Researcher: The target is HxlR, a bacterial transcriptional activator, and its sequence is: MMAKLHYQEGDCPVLAVQNLIAGKWKLPILSQLSKGTKRFNELQKLLPDISQGILTHQLRELEQDGLVHREVYKEVPPKVEYSLTGIGQSFIPVLQVVCDWGKDYLKNQLKS
The binder is a nanobody, and its starting sequence is: EVQLVESGGGLVQAGGSLRLSCVASGITFLPIEMAWYRQPPGNERDWVATILDDTLFYADSVKGRFTVSRDNAKNTLYLQMNSLEPEDTATYYCWDDYHEIWGQGTLVTVSS

The two are predicted to dock like this:
């Protein structure tokens, strides 16, 4: 089992965040979950072009990193849902800044 | 158009076995969440089993006797039914949670 504790006190915080949210899909997933609890298929429908294999891996990593919570409800039939943890919720203001910057960037590109 | 076609139903004596198949067409691969339901004569449709990625769930009435599995290369969901009893008599349906569609059903009759 590879150790998750790759970053320790004294490491570059930007690099730590980069590794935490690395990849094409982690930020979009967190954005969708900020809007409410979702089932796997709901997330997949909301994230066009993501494969189910990729979504599975991204969700597992987000859960391992403590940003996303996976809950299995033992009702009949069973239901599995994903939501943000308290730590994941605390990232939302940072995500909003990223979205605002991205909006301006895309607006300037479309003016070409 | 996505379609599900069940097969493998029939008449079997109590204690026997059947394997049901559900072949999906109109898609590249089976969605990550698939399920089997059954409708006994004159009754409501009841949940039987769910496969969600690598996780398997079963109704209490079929645990230890039924096994759900998938073959992604063949776009096929299976239900292996062992130690069949007359109360297992029903029309069996597969359910595609992503596309929200049912198959047409396959009748299983278990004689005493």
Numbering runs straight along each chain, so the nanobody positions follow no antibody scheme. Which part of the target is in play?

Modeller: A patch with several characters. Helices supply Phe40, Asn41, Gln44, Lys45, Gln52 and Thr56. Strands supply Arg70, Val72, Lys79, Val80 and Tyr82, and loops add Arg39, Lys74, Val76, Pro77 and Pro78. So it offers positive charge, polar side chains and some greasy surface. Every structure and every binding effect discussed here is a computer prediction; none has been measured at the bench. For the starting design, the model finds no placement on the target that can be trusted.

Researcher: Trial 1 is T50R/D53E, both in CDR2 of the nanobody. What does it do?

Modeller: It is expected to hurt, so the starting sequence remains the best design so far. Neither the old residues nor the new ones have a reliable position against the target, so the contacts can't explain the result. Nor can the two edits be told apart.

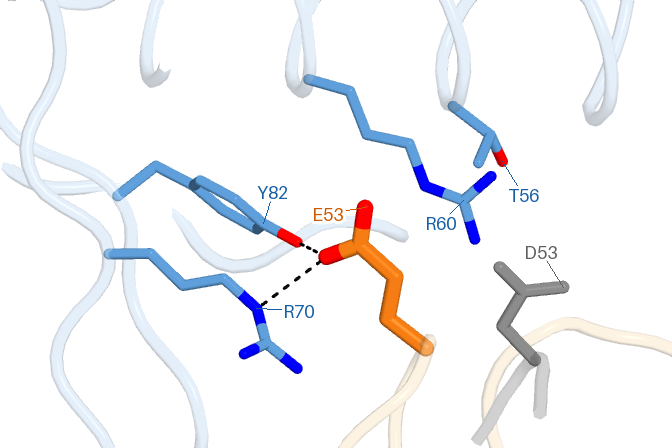
D53E in trial 1, with the old side chain in gray, the new one in orange and target residues Thr56, Arg60, Arg70 and Tyr82 in blue. Here and below, any dashes link polar atoms that lie close in one sampled model; the text follows the consensus of the predictions, so the two can differ.

Researcher: Trial 2 goes back to the starting sequence and makes one edit in CDR2, L52I. How does it fare?

Modeller: This edit is expected to help, and it becomes the best design so far. Leu52 had no dependable contact, whereas Ile52 rests against the target's Lys79 and Val80. The two side chains are equally greasy and differ only in shape, so the branched one may simply fit better beside Val80.

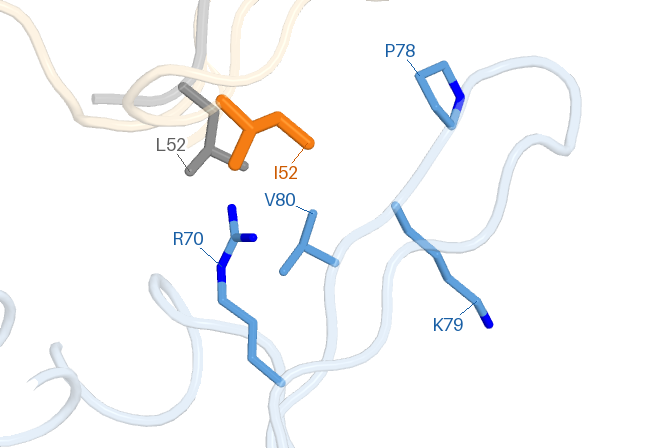
L52I in CDR2, drawn with target residues Arg70, Pro78, Lys79 and Val80.

Researcher: Trial 3 keeps Ile52 and adds I32M/D53E, one edit in CDR1 and one in CDR2. What changes?

Modeller: The pair is expected to help greatly, and both edits are carried forward. Met32 does what Ile32 did: it touches the target's Phe40 and Gln52, and its backbone hydrogen-bonds to Gln52. Position 53 changes more. Asp53 paired with the target's Arg60, while Glu53 forms a salt bridge with Arg70, a hydrogen bond with Tyr82 and a contact with Phe40. Glutamate has the same charge on a longer side chain, which may let it reach this group. The contacts point to position 53, but no variant separates the two edits.

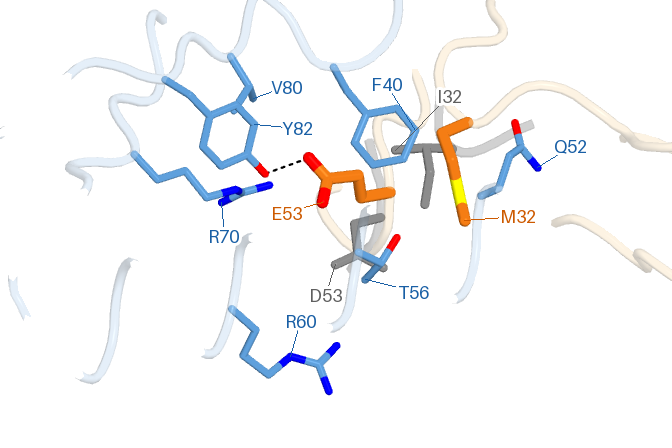
I32M and D53E, drawn with target residues including Phe40, Gln52, Arg60, Arg70 and Tyr82.

Researcher: Trial 4 moves to CDR3 with D97T/E100D. What happens to the contacts there?

Modeller: The double edit is expected to hurt badly, so Asp97 and Glu100 stay. Asp97 forms a salt bridge with the target's Arg39 and a hydrogen bond with Asn41; Thr97 keeps only a faint touch on Arg39. Glu100 has a salt bridge with Lys45, and Asp100 has no lasting contact. Threonine carries no charge, and aspartate is shorter than glutamate, so both ionic links are probably weakened at the source. Other contacts shift too, including loss of the Met32 backbone bond to Gln52. The blame can't be divided between the edits.

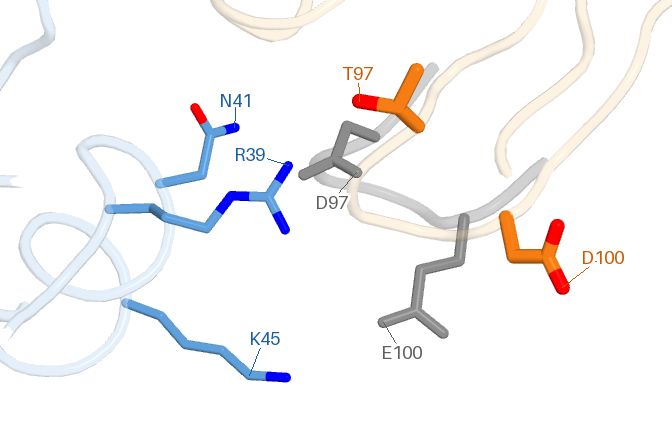
D97T and E100D in CDR3, drawn with target residues Arg39, Asn41 and Lys45.

Researcher: Trial 5 is T55E/Y98A, which puts an acid in CDR2 and removes a large side chain from CDR3. Where does that lead?

Modeller: The model expects it to hurt, and the best design so far is unchanged. Glu55 turns Thr55's hydrogen bond with the target's Arg70 into a salt bridge. Tyr98 lies against Asn41, Gln44 and Lys45, with its backbone hydrogen-bonded to Lys45. Ala98 keeps that backbone bond but touches only Asn41 with its side chain. The lost contact area may outweigh the new charge pair, though the edits were made together.

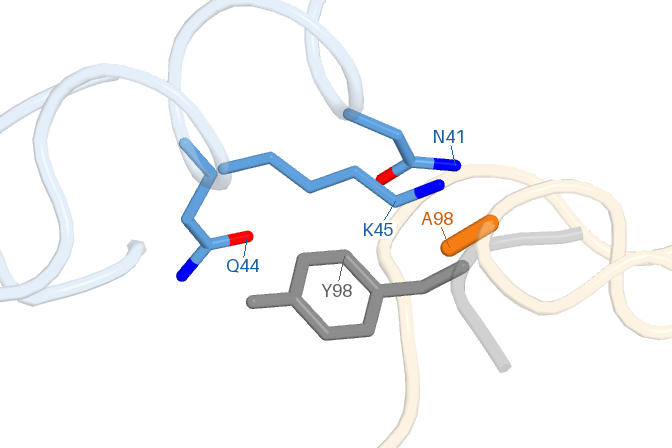
Y98A in CDR3, drawn with target residues Asn41, Gln44 and Lys45.

Researcher: Trial 6 tries L30K/Y98H, in CDR1 and CDR3. Does histidine stand in for tyrosine?

Modeller: Together the edits are expected to hurt, and neither is kept. His98 retains Gln44 and the backbone bond to Lys45, but drops the side-chain contacts with Asn41 and Lys45. Lys30 only grazes the target's Gln52, where the backbone of Leu30 had hydrogen-bonded to it; Met32 loses its own backbone bond to Gln52 as well. Histidine is smaller than tyrosine, which may account for part of this, but its share is unknown.

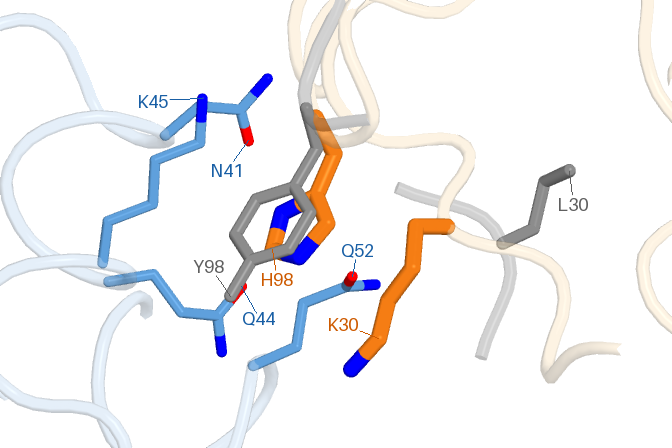
L30K and Y98H, drawn with target residues Asn41, Gln44, Lys45 and Gln52.

Researcher: Trial 7 is a single edit in CDR1, F29E. What does an acid do there?

Modeller: Almost nothing: no real change in binding is expected, and Phe29 stays. Phe29 leans on the target's Gln52. Glu29 does too, and adds a hydrogen bond with it. The exchange of a greasy ring for a polar contact seems to come out even.

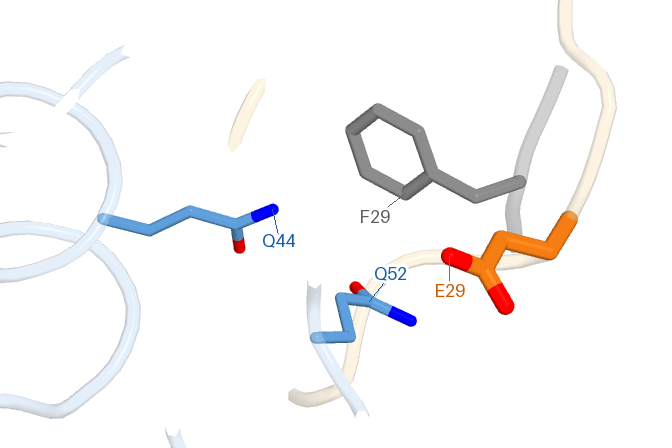
F29E in CDR1, drawn with target residues Gln44 and Gln52.

Researcher: Trial 8 returns to CDR2 with T50E/T55L. What do these two do?

Modeller: They are expected to help, and both join the best design so far. Glu50 touches the target's Pro78, just as Thr50 did. Leu55 gives up Thr55's hydrogen bond with Arg70 and sits against Val72 instead, a match of greasy with greasy that plausibly suits the spot. Nearby, Ile52 gains Pro78, Glu53 gains a side-chain contact with Tyr82, and Asp54 forms a salt bridge with Arg70. Arg70 therefore still has acidic partners. The gain belongs to the pair, as neither edit was tried alone.

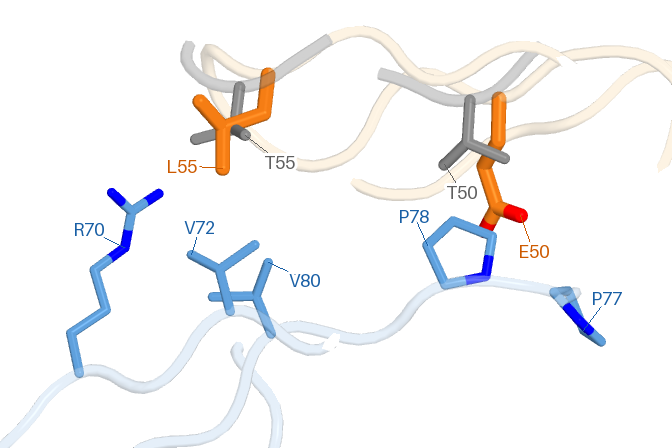
T50E and T55L in CDR2, drawn with target residues Arg70, Val72, Pro77, Pro78 and Val80.

Researcher: Trial 9 is D54V, right beside those positions. What does it show?

Modeller: It is expected to hurt badly, so Asp54 stays. Asp54 has one listed contact, the salt bridge with the target's Arg70, and Val54 has none that lasts. Because this is a lone edit, the effect can be assigned to position 54. Loss of the negative charge facing Arg70 is the likely reason.

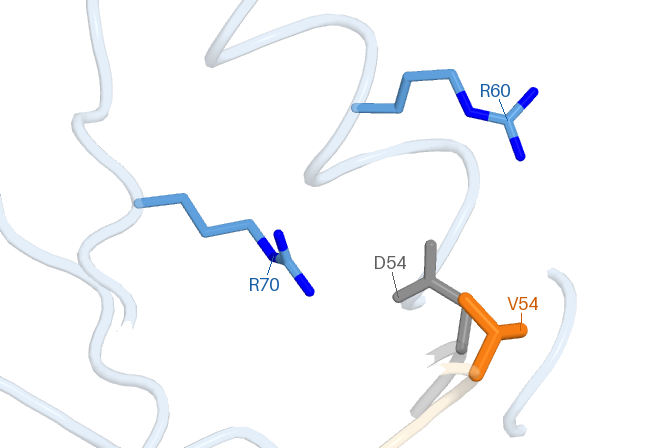
D54V in CDR2, drawn with target residues Arg60 and Arg70.

Researcher: Trial 10 revisits position 29 in CDR1 with F29N. Does a small polar residue behave differently there?

Modeller: Not noticeably; the predictions put it level with the best design so far, which keeps Phe29. In this design Phe29 makes only a light touch on the target's Gln52, and Asn29 does the same. The Met32 backbone bond to Gln52 disappears, yet the expected binding hardly moves. Position 29 probably lies at the margin of the interface.

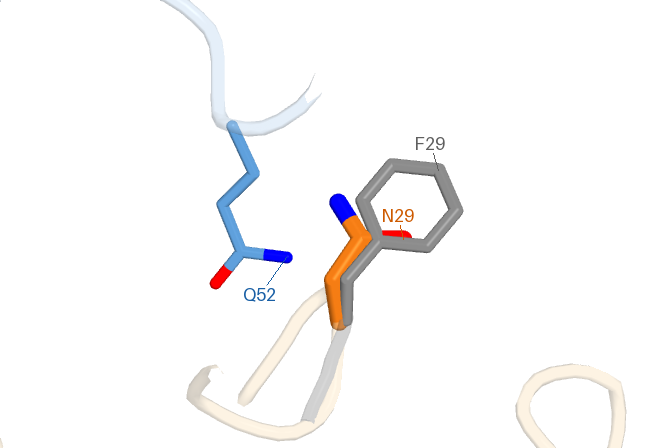
F29N in CDR1, drawn with target residue Gln52.

Researcher: Trial 11 reverses the charge at position 53 in CDR2, with E53R. What follows?

Modeller: A large loss is expected, and Glu53 is kept. Glu53 holds Arg70 by a salt bridge, hydrogen-bonds to Tyr82 and lies against Phe40 and Tyr82, all on the target. With Arg53 the model no longer finds a placement it can trust. Two positive charges, Arg53 and Arg70, would repel each other, which is a likely cause.

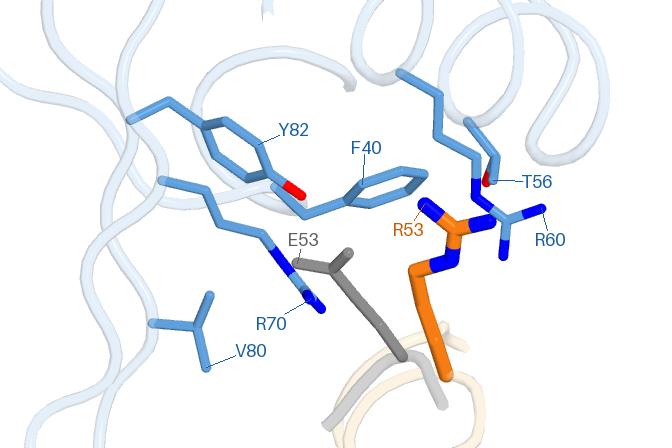
E53R laid onto the earlier design's pose, drawn with target residues including Phe40, Arg60, Arg70 and Tyr82.

Researcher: Trial 12 is P31V/Y98M, in CDR1 and CDR3. Can a flexible greasy side chain serve at 98?

Modeller: The combination is expected to hurt, so Pro31 and Tyr98 remain. The contacts don't say why. Met98 still reaches the target's Asn41, Gln44 and Lys45 and keeps the backbone bond to Lys45, while Val31 brushes Gln52 as lightly as Pro31 did. Methionine does lack tyrosine's aromatic ring, but that is only a possible factor.

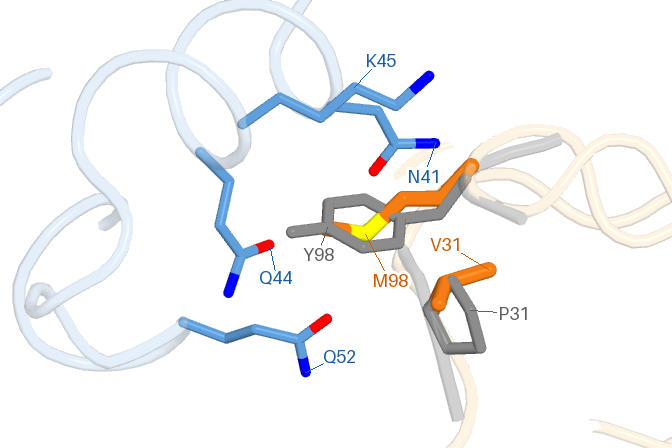
P31V and Y98M, drawn with target residues Asn41, Gln44, Lys45 and Gln52.

Researcher: Trial 13 pairs E53I/Y98L, so both CDR2 and CDR3 receive a greasy residue. How do they compare?

Modeller: Worse binding is expected, and the best design so far stands. Ile53 still touches the target's Phe40 and Tyr82, but has neither the salt bridge with Arg70 nor the hydrogen bond with Tyr82. Leu98 keeps its side-chain contacts but not the backbone bond to Lys45. Contacts from Met32, Ile52 and Leu55 thin out too. An uncharged residue facing Arg70 probably costs something, though Leu98 may share the blame.

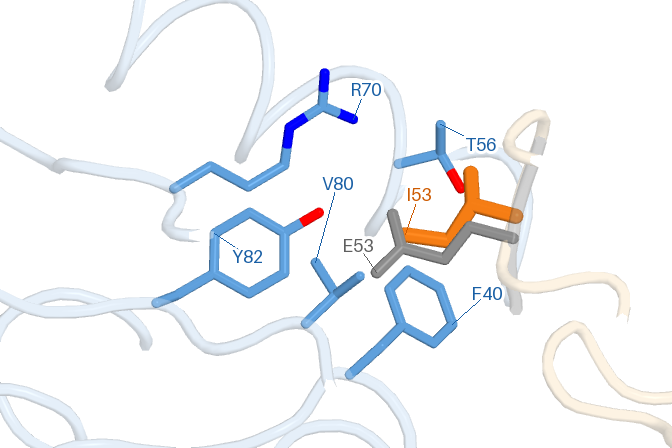
E53I in CDR2, drawn with target residues including Phe40, Arg70, Val80 and Tyr82.

Researcher: Trial 14 is M32P/F57V, one edit in CDR1 and one in CDR2. What becomes of the pose?

Modeller: It is lost, and the pair is expected to hurt badly; Met32 and Phe57 stay. Before the edits, Met32 touches the target's Phe40 and Gln52 and its backbone bonds to Gln52, while Phe57 covers Val72 and Pro78. Proline is rigid and may disturb the loop, and valine is smaller than phenylalanine. Which edit matters more is unknown.

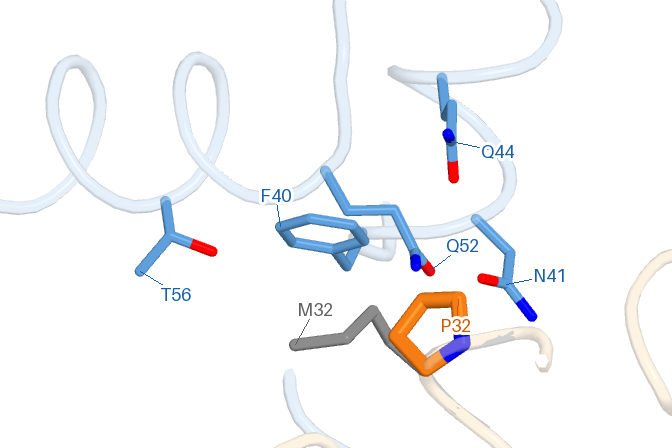
M32P laid onto the earlier design's pose, drawn with target residues including Phe40, Asn41, Gln44 and Gln52.

Researcher: Trial 15 puts a proline at position 52 in CDR2, I52P, with nothing else changed. What is the effect?

Modeller: Binding is expected to suffer badly, and Ile52 is retained. Ile52 nestles against the target's Pro78, Lys79 and Val80; with Pro52 the model has no reliable placement. Here the edit stands alone, so the loss belongs to it. Proline's rigidity probably doesn't suit this loop.

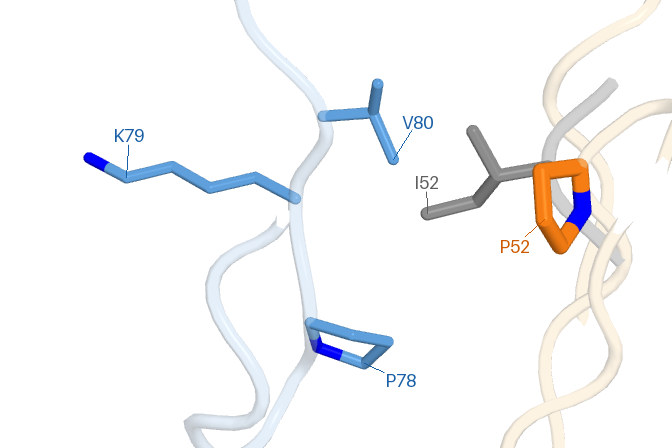
I52P laid onto the earlier design's pose, drawn with target residues Pro78, Lys79 and Val80.

Researcher: Trial 16 is F57A/Y98W, which shrinks a side chain in CDR2 and enlarges one in CDR3. What do the predictions say?

Modeller: They say it hurts badly, and neither edit is kept. Phe57 had covered the target's Val72 and Pro78, and Tyr98 had its contacts with Asn41, Gln44 and Lys45. No trustworthy pose survives. Alanine leaves little to cover the greasy pair, and tryptophan may be too bulky, but the two effects can't be separated.

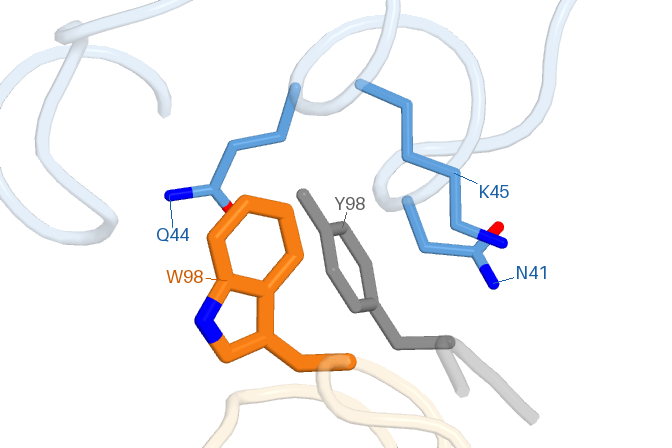
Y98W in CDR3, drawn with target residues Asn41, Gln44 and Lys45.

Researcher: Trial 17 replaces two acids with aromatics, E53Y/E100W, in CDR2 and CDR3. What is the result?

Modeller: A severe loss is expected, so both glutamates stay. Glu53 serves the target's Arg70, Tyr82 and Phe40, and Glu100 forms a salt bridge with Lys45. The double variant has no dependable pose. Removing two negative charges from a positively charged surface is a plausible cause, with the shares unknown.

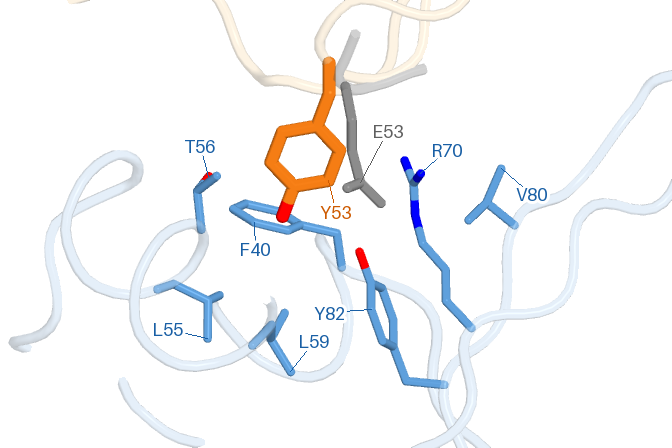
E53Y laid onto the earlier design's pose, drawn with target residues including Phe40, Arg70, Val80 and Tyr82.

Researcher: Which design comes out best overall?

Modeller: The one from trial 8, which carries I32M, T50E, L52I, D53E and T55L. It is expected to bind far better than the start, with moderate confidence in its modelled interface. Its sequence is: EVQLVESGGGLVQAGGSLRLSCVASGITFLPMEMAWYRQPPGNERDWVAEIIEDLLFYADSVKGRFTVSRDNAKNTLYLQMNSLEPEDTATYYCWDDYHEIWGQGTLVTVSS

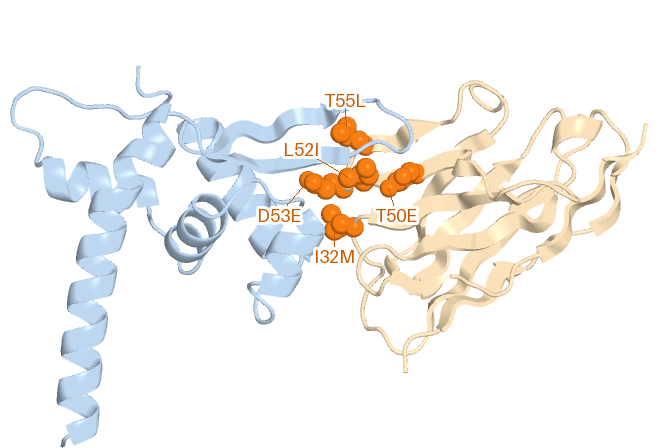
The whole final complex, with the target in pale blue, the binder in pale orange and the side chains that differ from the start as orange spheres.

Researcher: So what does this target want from a binder?

Modeller: The predictions favor acids facing its positive charges. Asp54 and Glu53 meet Arg70, and the single edits D54V and E53R make these the clearest cases. Asp97 opposite Arg39 and Glu100 opposite Lys45 fit the same pattern, though they were only tested in pairs. Glu33 also pairs with Arg39, but was never varied.

Researcher: And the greasy part of the surface?

Modeller: It favors fitted, uncharged side chains: Ile52 on Pro78, Lys79 and Val80, Leu55 on Val72, and Phe57 on Val72 and Pro78. Ile52 has support from single edits; the other two do not. Trp47, untested, covers Val76, Pro77 and Pro78. At 98, tyrosine is the safest choice: alanine, histidine, methionine, leucine and tryptophan all came out worse, though always alongside another edit. Met32 is favored over proline with similar doubt, while position 29 seems tolerant. What to avoid is a positive or greasy residue facing Arg70, and proline at 52.